The target is an ABM domain-containing protein. Its binding site spans helices, strands and an adjoining loop, and the binder is a nanobody (VHH).

Target sequence: MPIARYWVVKTGGNEVTEDMVNVWKENFLDYAMQNGCLRGALVADDERIIAVSMWPDMAALEAVVESDHYSVIGEAVGASWGAGGIDLSEDIEFVCNGDVLAMMVPGGM

Starting nanobody: QVQLQESGGGLVQPGGSLRLSCAASGSTFSANTMGWYRQPPGKQREWVATIEHDGSTKYADSVKGRFAISRDNAKNTVYLQMNDLKPEDTAVYYCNADGPFVYSWGQGTQVTVSS

Modelled complex:
Amino acid sequence: MPIARYWVVKTGGNEVTEDMVNVWKENFLDYAMQNGCLRGALVADDERIIAVSMWPDMAALEAVVESDHYSVIGEAVGASWGAGGIDLSEDIEFVCNGDVLAMMVPGGM
Amino acid sequence: QVQLQESGGGLVQPGGSLRLSCAASGSTFSANTMGWYRQPPGKQREWVATIEHDGSTKYADSVKGRFAISRDNAKNTVYLQMNDLKPEDTAVYYCNADGPFVYSWGQGTQVTVSS
């Protein structure tokens, strides 16, 4: 059963900059996609940032999130976003790891 | 990664009480979702209770009204107060921390409910 992991943090009115997006993408998403992640997205509005990743199963997700490298990535992202006023350790609203019950992919997927 | 250490398990008679503790180190505790899970003998690990950073709690139906999860952010510790214990509560109890770039399990503590 595919797994979706997402977490939500408040922006506190702070801008989500290109640097913040690039640090997340280049550190986390690149690593995740090389290690079994199926898809990922970083989504924002004025109030929150949502990080989403999809995995073939819980074992694939856990192999990444339990790794030492995941914590190293977290330090890099945390430093960048913290410099922008968004504190990953204080501004969290929600975390979820859940079964993907339904999904449709356009085209010949 | 957050390192988690459970304590407070033991042998108790049916109807008794235990309080489990989970001490966290290595990162900020207060923002993470904290949870208790248990693995009964010969069964898969199952969810027991969750406490969010804002203190809101949720429980599995099998423990509602008997178990209470709480957190002390100043001590980086989460607790599970277990009352009216039953033989089916016998399991290894695990603490979990989950947050942005945080996902960690403790080593577990044995709870045995037996006459």

Residues are numbered sequentially along each chain, without an antibody numbering scheme. All structures and outcomes here are computed predictions, plausible but untested by experiment.

The starting design is the first lead. Its CDR3 reaches across the target's strands and helices, while CDR1 and CDR2 meet the stretch from target Ser89 to Glu93.

## Candidate 1

Binder Phe101, nestled among target Trp7, Phe28, Tyr70, Ile73, Gly74, Val77 and Leu88, changes to Glu. The mutation is a large predicted loss for binding. No reliable complex emerges, probably because a charged carboxylate is poorly suited to this hydrophobic pocket.

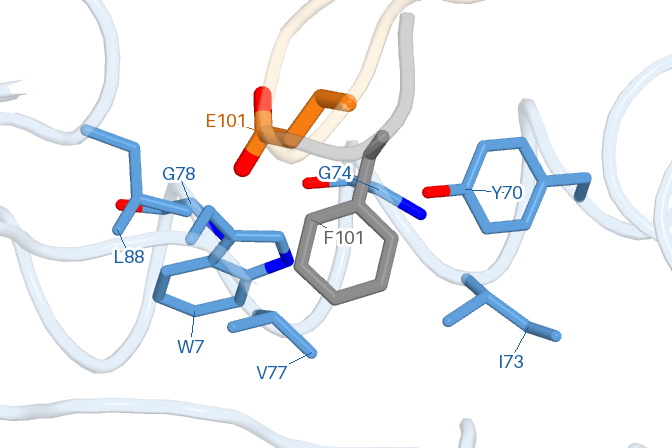
Phe101 to Glu, with the old side chain gray, the new one orange, and target residues including Trp7, Tyr70 and Ile73 blue. Throughout, dashed lines are the polar contacts of just the one model drawn; the text counts only contacts that most of the models share.

## Candidate 2

The binder mutations are Gly99 to Asn and Pro100 to Asp. The glycine backbone hydrogen-bonds to target Arg5, and the proline rests against Trp7, Leu88 and Ile92. Carrying both, the nanobody is predicted to bind far more weakly than the current lead. Its placement becomes uncertain. The pair may distort the loop or force charge against nonpolar groups.

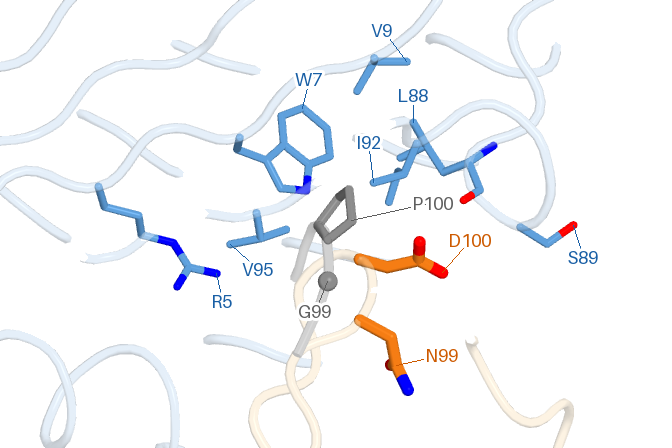
Gly99 to Asn and Pro100 to Asp, near target Arg5, Trp7, Leu88 and Ile92.

## Candidate 3

Binder Asp98 changes to Thr, and Tyr103 to Asp. Asp98 forms a salt bridge with target Arg5 and a hydrogen bond with Asn97; Tyr103 lies along target Glu62, Val65 and Glu66, hydrogen-bonding to Glu62. This variant's modelled binding greatly underperforms the current lead. It finds no dependable bound position, plausibly because it gives up a salt bridge and brings an acid toward glutamates.

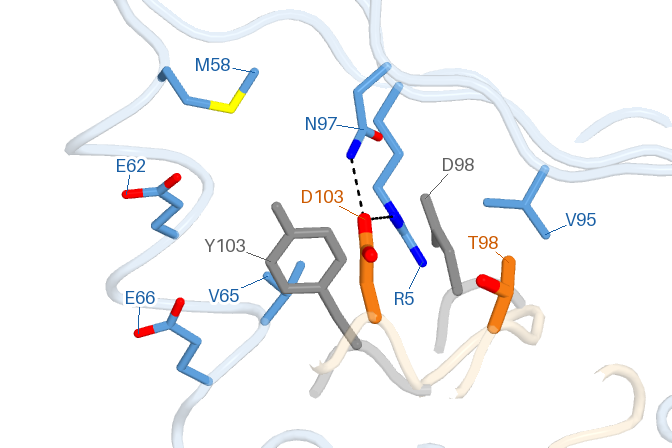
Asp98 to Thr and Tyr103 to Asp, near target Arg5, Glu62, Glu66 and Asn97.

## Candidate 4

Phe101 to Tyr adds a hydroxyl to the binder's pocket ring, while Tyr103 to Phe removes the one facing target Glu62. Together they are a large computed loss for binding. Tyr101 stays in the pocket and hydrogen-bonds to target Trp24, while Phe103 remains against the helix without the Glu62 bond. Burying one hydroxyl, deleting the other, or both could be responsible.

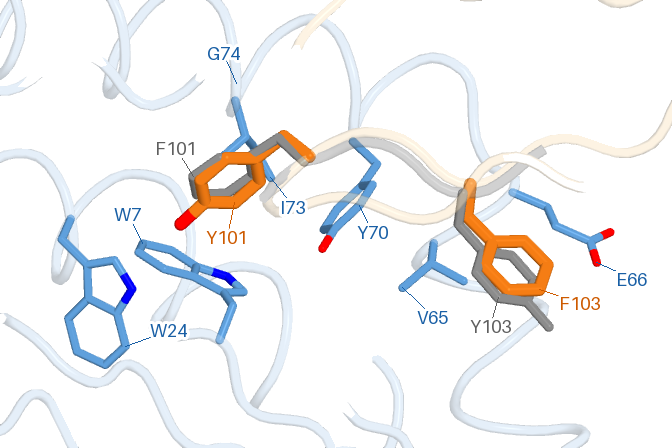
Phe101 to Tyr and Tyr103 to Phe, among target Trp7, Trp24, Val65 and Tyr70.

## Candidate 5

In CDR1, Ala31 changes to Lys and Asn32 to Phe. The alanine touches target Ser89, and the asparagine has no lasting partner. With these mutations, the nanobody is expected to bind more strongly than the current lead. Lys31 lies against target Glu90 and Ile92, and Phe32 against Ser89 and Ile92. Fuller coverage of this loop probably helps, although the contributions cannot be separated. Both are carried forward.

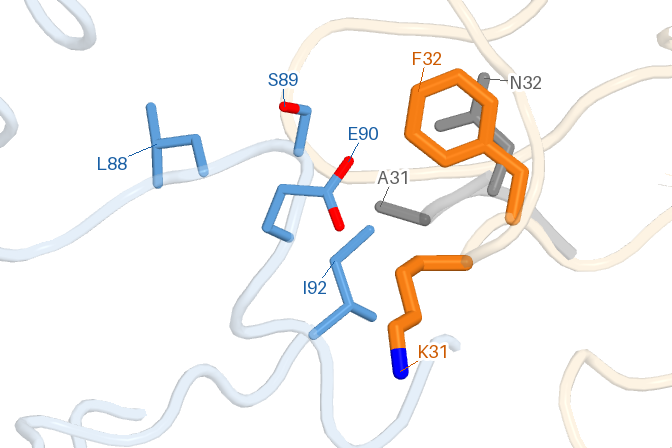
Ala31 to Lys and Asn32 to Phe, beside target Ser89, Glu90 and Ile92.

## Candidate 6

Pro100 to Trp and Phe101 to Asn replace the binder residues that meet target Trp7 and Leu88. The variant's predicted binding falls far below that of the current lead. Trp100 reaches target Gly74, Gly78, Leu88 and Ile92, but Asn101 only grazes the helix. A large neighboring ring apparently cannot make up for vacating the pocket.

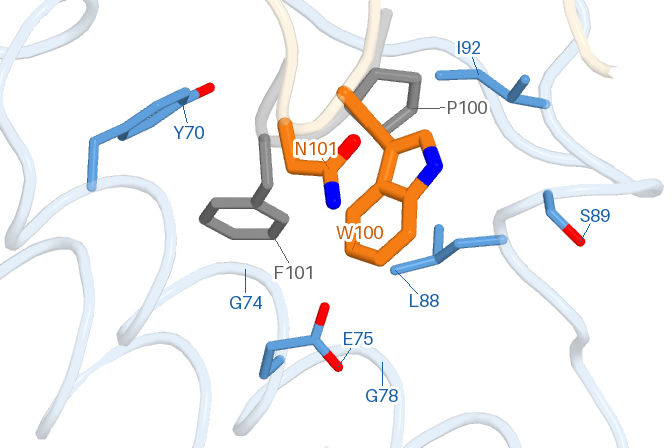
Pro100 to Trp and Phe101 to Asn, near target Tyr70, Gly74 and Leu88.

## Candidate 7

Binder Thr33, which has no consistent contact with the target, changes to Arg. The mutation is a predicted gain for binding. Arg33 reaches target Val95, and binder His53 settles against target Glu93. Arginine's long hydrocarbon stem likely spans a gap that threonine cannot. This candidate becomes the current lead.

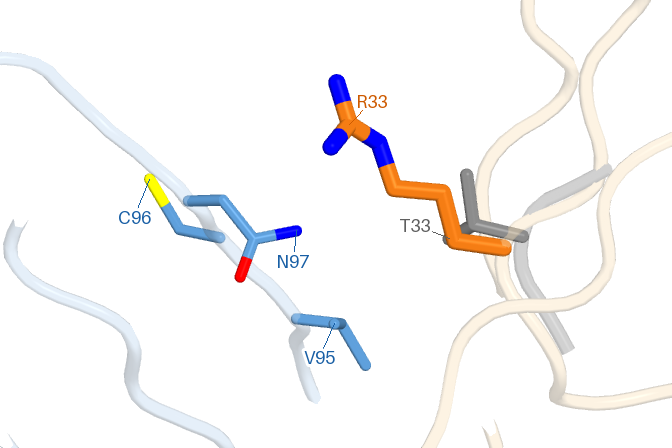
Thr33 to Arg, beside target Val95, Cys96 and Asn97.

## Candidate 8

Binder Arg33, on target Val95, changes to Leu, and binder Tyr103, bonded to target Glu62, changes to Trp. Carrying both, the nanobody is a weaker binder than the current lead in the model. Leu33 touches Val95 and Asn97, and Trp103 hydrogen-bonds to Glu66 instead of Glu62. That switch may be costly, as may the loosening of binder Lys31 from target Glu90 and Phe32 from Ser89.

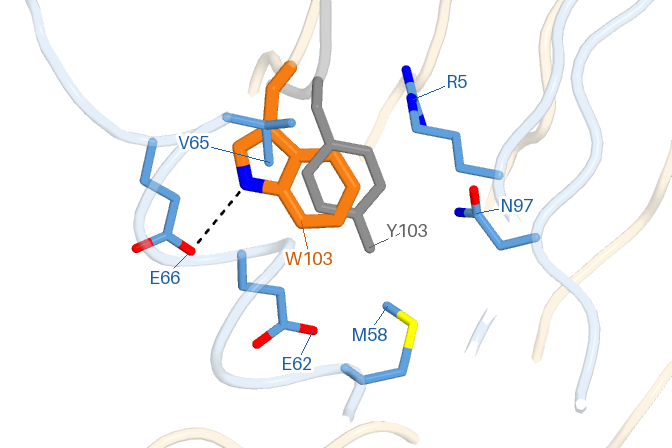
Tyr103 to Trp, beside target Glu62, Val65 and Glu66.

## Candidate 9

Binder Ser30, which just brushes target Glu90, changes to His. The variant's computed binding parallels the current lead. His30 hydrogen-bonds to Glu90, but such a bond may merely replace one with water. Ser30 stays.

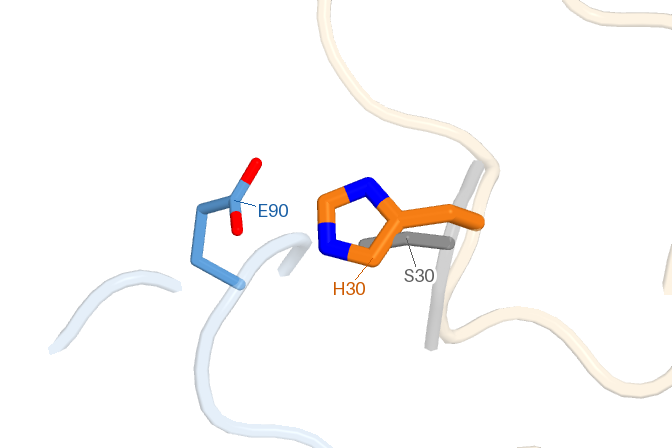
Ser30 to His, beside target Glu90.

## Candidate 10

Binder Thr28, skimming target Ser89 and Glu90, changes to Val, and Tyr103, the partner of target Glu62, changes to His. The pair is a large predicted loss for binding. Val28 sits against Ser89, but His103 keeps only Val65 and Glu66, and binder Arg33 leaves target Val95. The smaller ring's separation from Glu62 is a plausible cause, though it is not isolated.

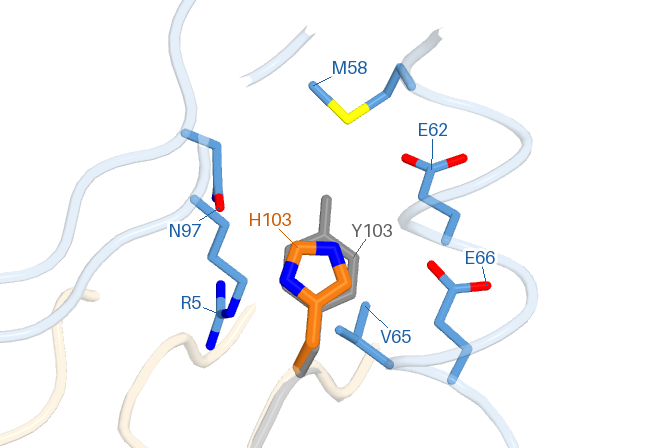
Tyr103 to His, near target Glu62, Val65 and Glu66.

## Candidate 11

Binder Glu52, without a stable target partner, changes to Trp, and Pro100, against target Trp7, Leu88 and Ile92, changes to Ile. So altered, the nanobody is expected to bind much more weakly than the current lead. Trp52 meets target Phe94 and Ile100 adds Val9, yet binder Phe32 loses Ser89, and Arg33 and Asp98 lose Val95. Added bulk or the loss of proline's rigidity may unseat these neighbors.

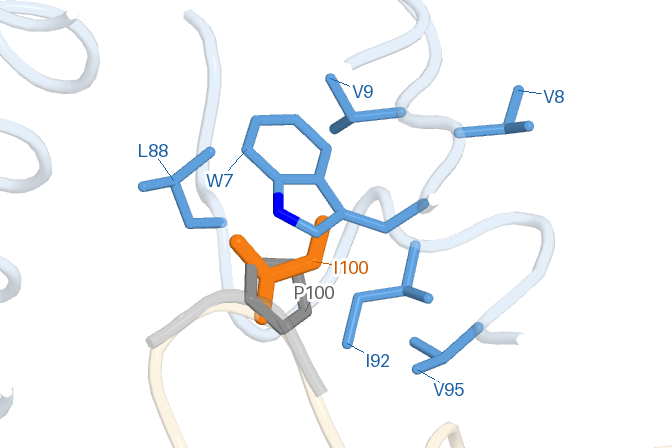
Pro100 to Ile, among target Trp7, Val9, Leu88 and Ile92.

## Candidate 12

Binder Phe32, covering target Ser89 and Ile92, changes to Tyr. The variant's predicted binding matches that of the current lead. Tyrosine keeps the same partners, suggesting that its hydroxyl adds little. Phe32 is retained.

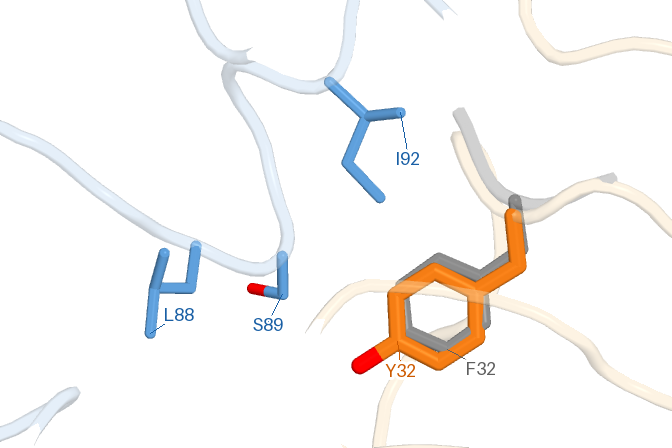
Phe32 to Tyr, beside target Leu88, Ser89 and Ile92.

## Candidate 13

Binder Phe29 changes to Leu, and His53 to Ser. Phe29 makes no persistent target contact, while His53 leans on target Glu93 and hydrogen-bonds to its backbone. The pair is a computed gain for binding. Leu29 also stays off the target, and Ser53 only skirts Ile92 through Val95, so the contacts do not explain the improvement. Both mutations enter the current lead.

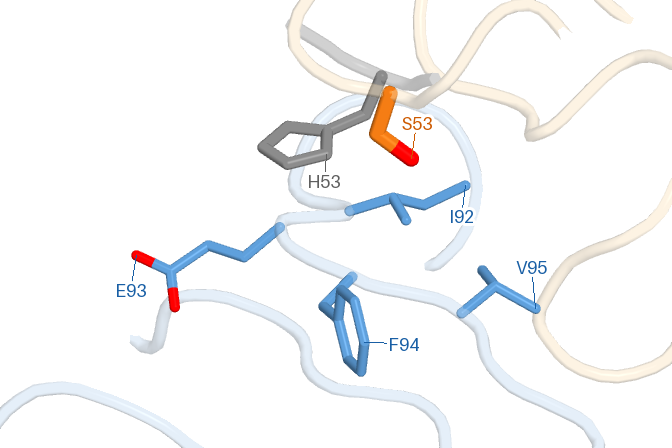
His53 to Ser, near target Ile92, Glu93, Phe94 and Val95.

## Candidate 14

Binder Lys31, against target Glu90 and Ile92, changes to Gln, and the pocket-filling Phe101 changes to Tyr. Carrying these, the nanobody is predicted to be a weaker binder than the current lead. Gln31 hydrogen-bonds to the backbone of Glu90 and Ile92, and Tyr101 to target Trp24, but binder Tyr103 loses its bond to Glu62. The new bonds may not repay burying a hydroxyl or removing a positive charge near Glu90.

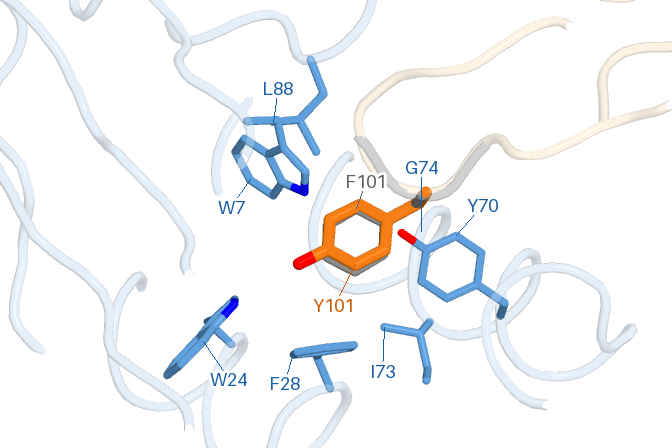
Phe101 to Tyr, among target Trp7, Trp24, Phe28 and Tyr70.

## Candidate 15

Binder Arg33, resting on target Val95, changes to Gly. The variant's modelled binding underperforms the current lead. Glycine no longer engages the target, supporting the inference that reach matters here.

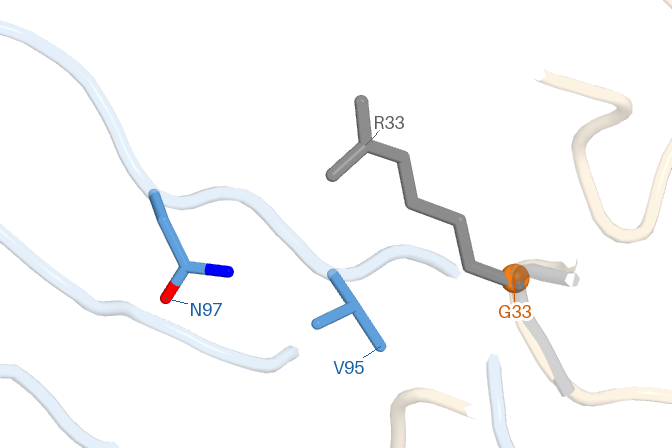
Arg33 to Gly, near target Val95 and Asn97.

## Candidate 16

Binder Lys31, beside target Glu90 and Ile92, changes to Ile, and Arg33, on target Val95, changes to Lys. The combination is a large predicted loss for binding. Both positions keep their partners, and Lys33 adds a hydrogen bond to the Val95 backbone. The contacts leave the result unexplained, though losing the charge near Glu90 may contribute.

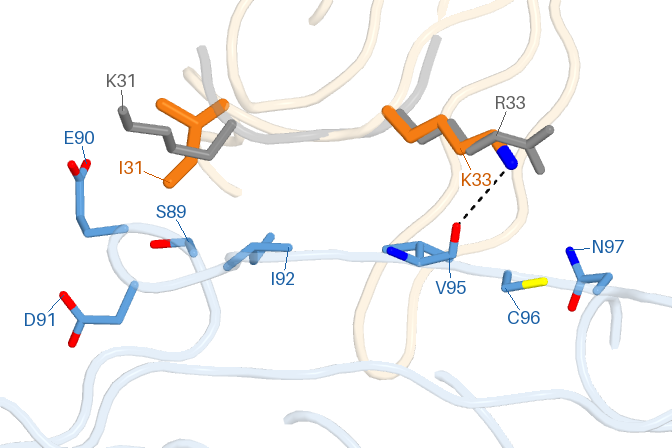
Lys31 to Ile and Arg33 to Lys, near target Glu90, Ile92 and Val95.

## The resulting design

Candidate 13 is the best overall, with a confidently modelled interface and far better predicted binding than the start. It carries Phe29 to Leu, Ala31 to Lys, Asn32 to Phe, Thr33 to Arg and His53 to Ser.

Final sequence: QVQLQESGGGLVQPGGSLRLSCAASGSTLSKFRMGWYRQPPGKQREWVATIESDGSTKYADSVKGRFAISRDNAKNTVYLQMNDLKPEDTAVYYCNADGPFVYSWGQGTQVTVSS

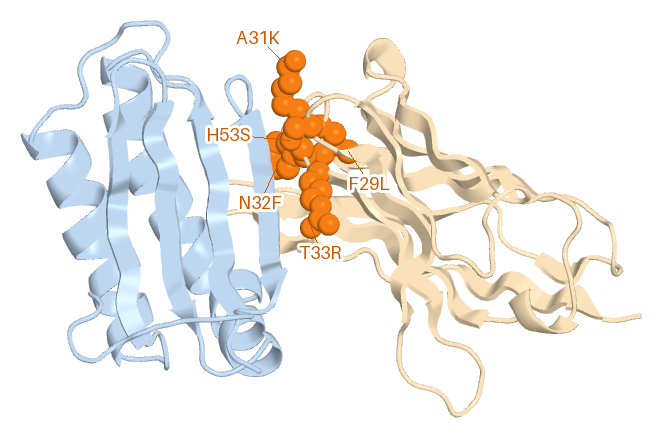
The final complex, with the target pale blue, the binder pale orange and side chains that differ from the start as orange spheres.

The predictions favor keeping the binder's original CDR3 as the core of the interface: acidic Asp98 and the Gly99 backbone facing target Arg5, compact Pro100 against Trp7, nonpolar Phe101 in the pocket, and Tyr103 offering a hydroxyl to Glu62. Only Phe101 is varied alone, so the other preferences rest on paired mutations.

Around that core, they favor long or aromatic CDR1 side chains: Lys31 near target Glu90, Phe or Tyr at binder position 32 over Ser89 and Ile92, and Arg33 reaching Val95. Binder Leu29 and Ser53 are favored as a pair. The predictions argue against polar groups in the pocket, acids at binder positions 100 and 103, and new contacts that come at the expense of established ones.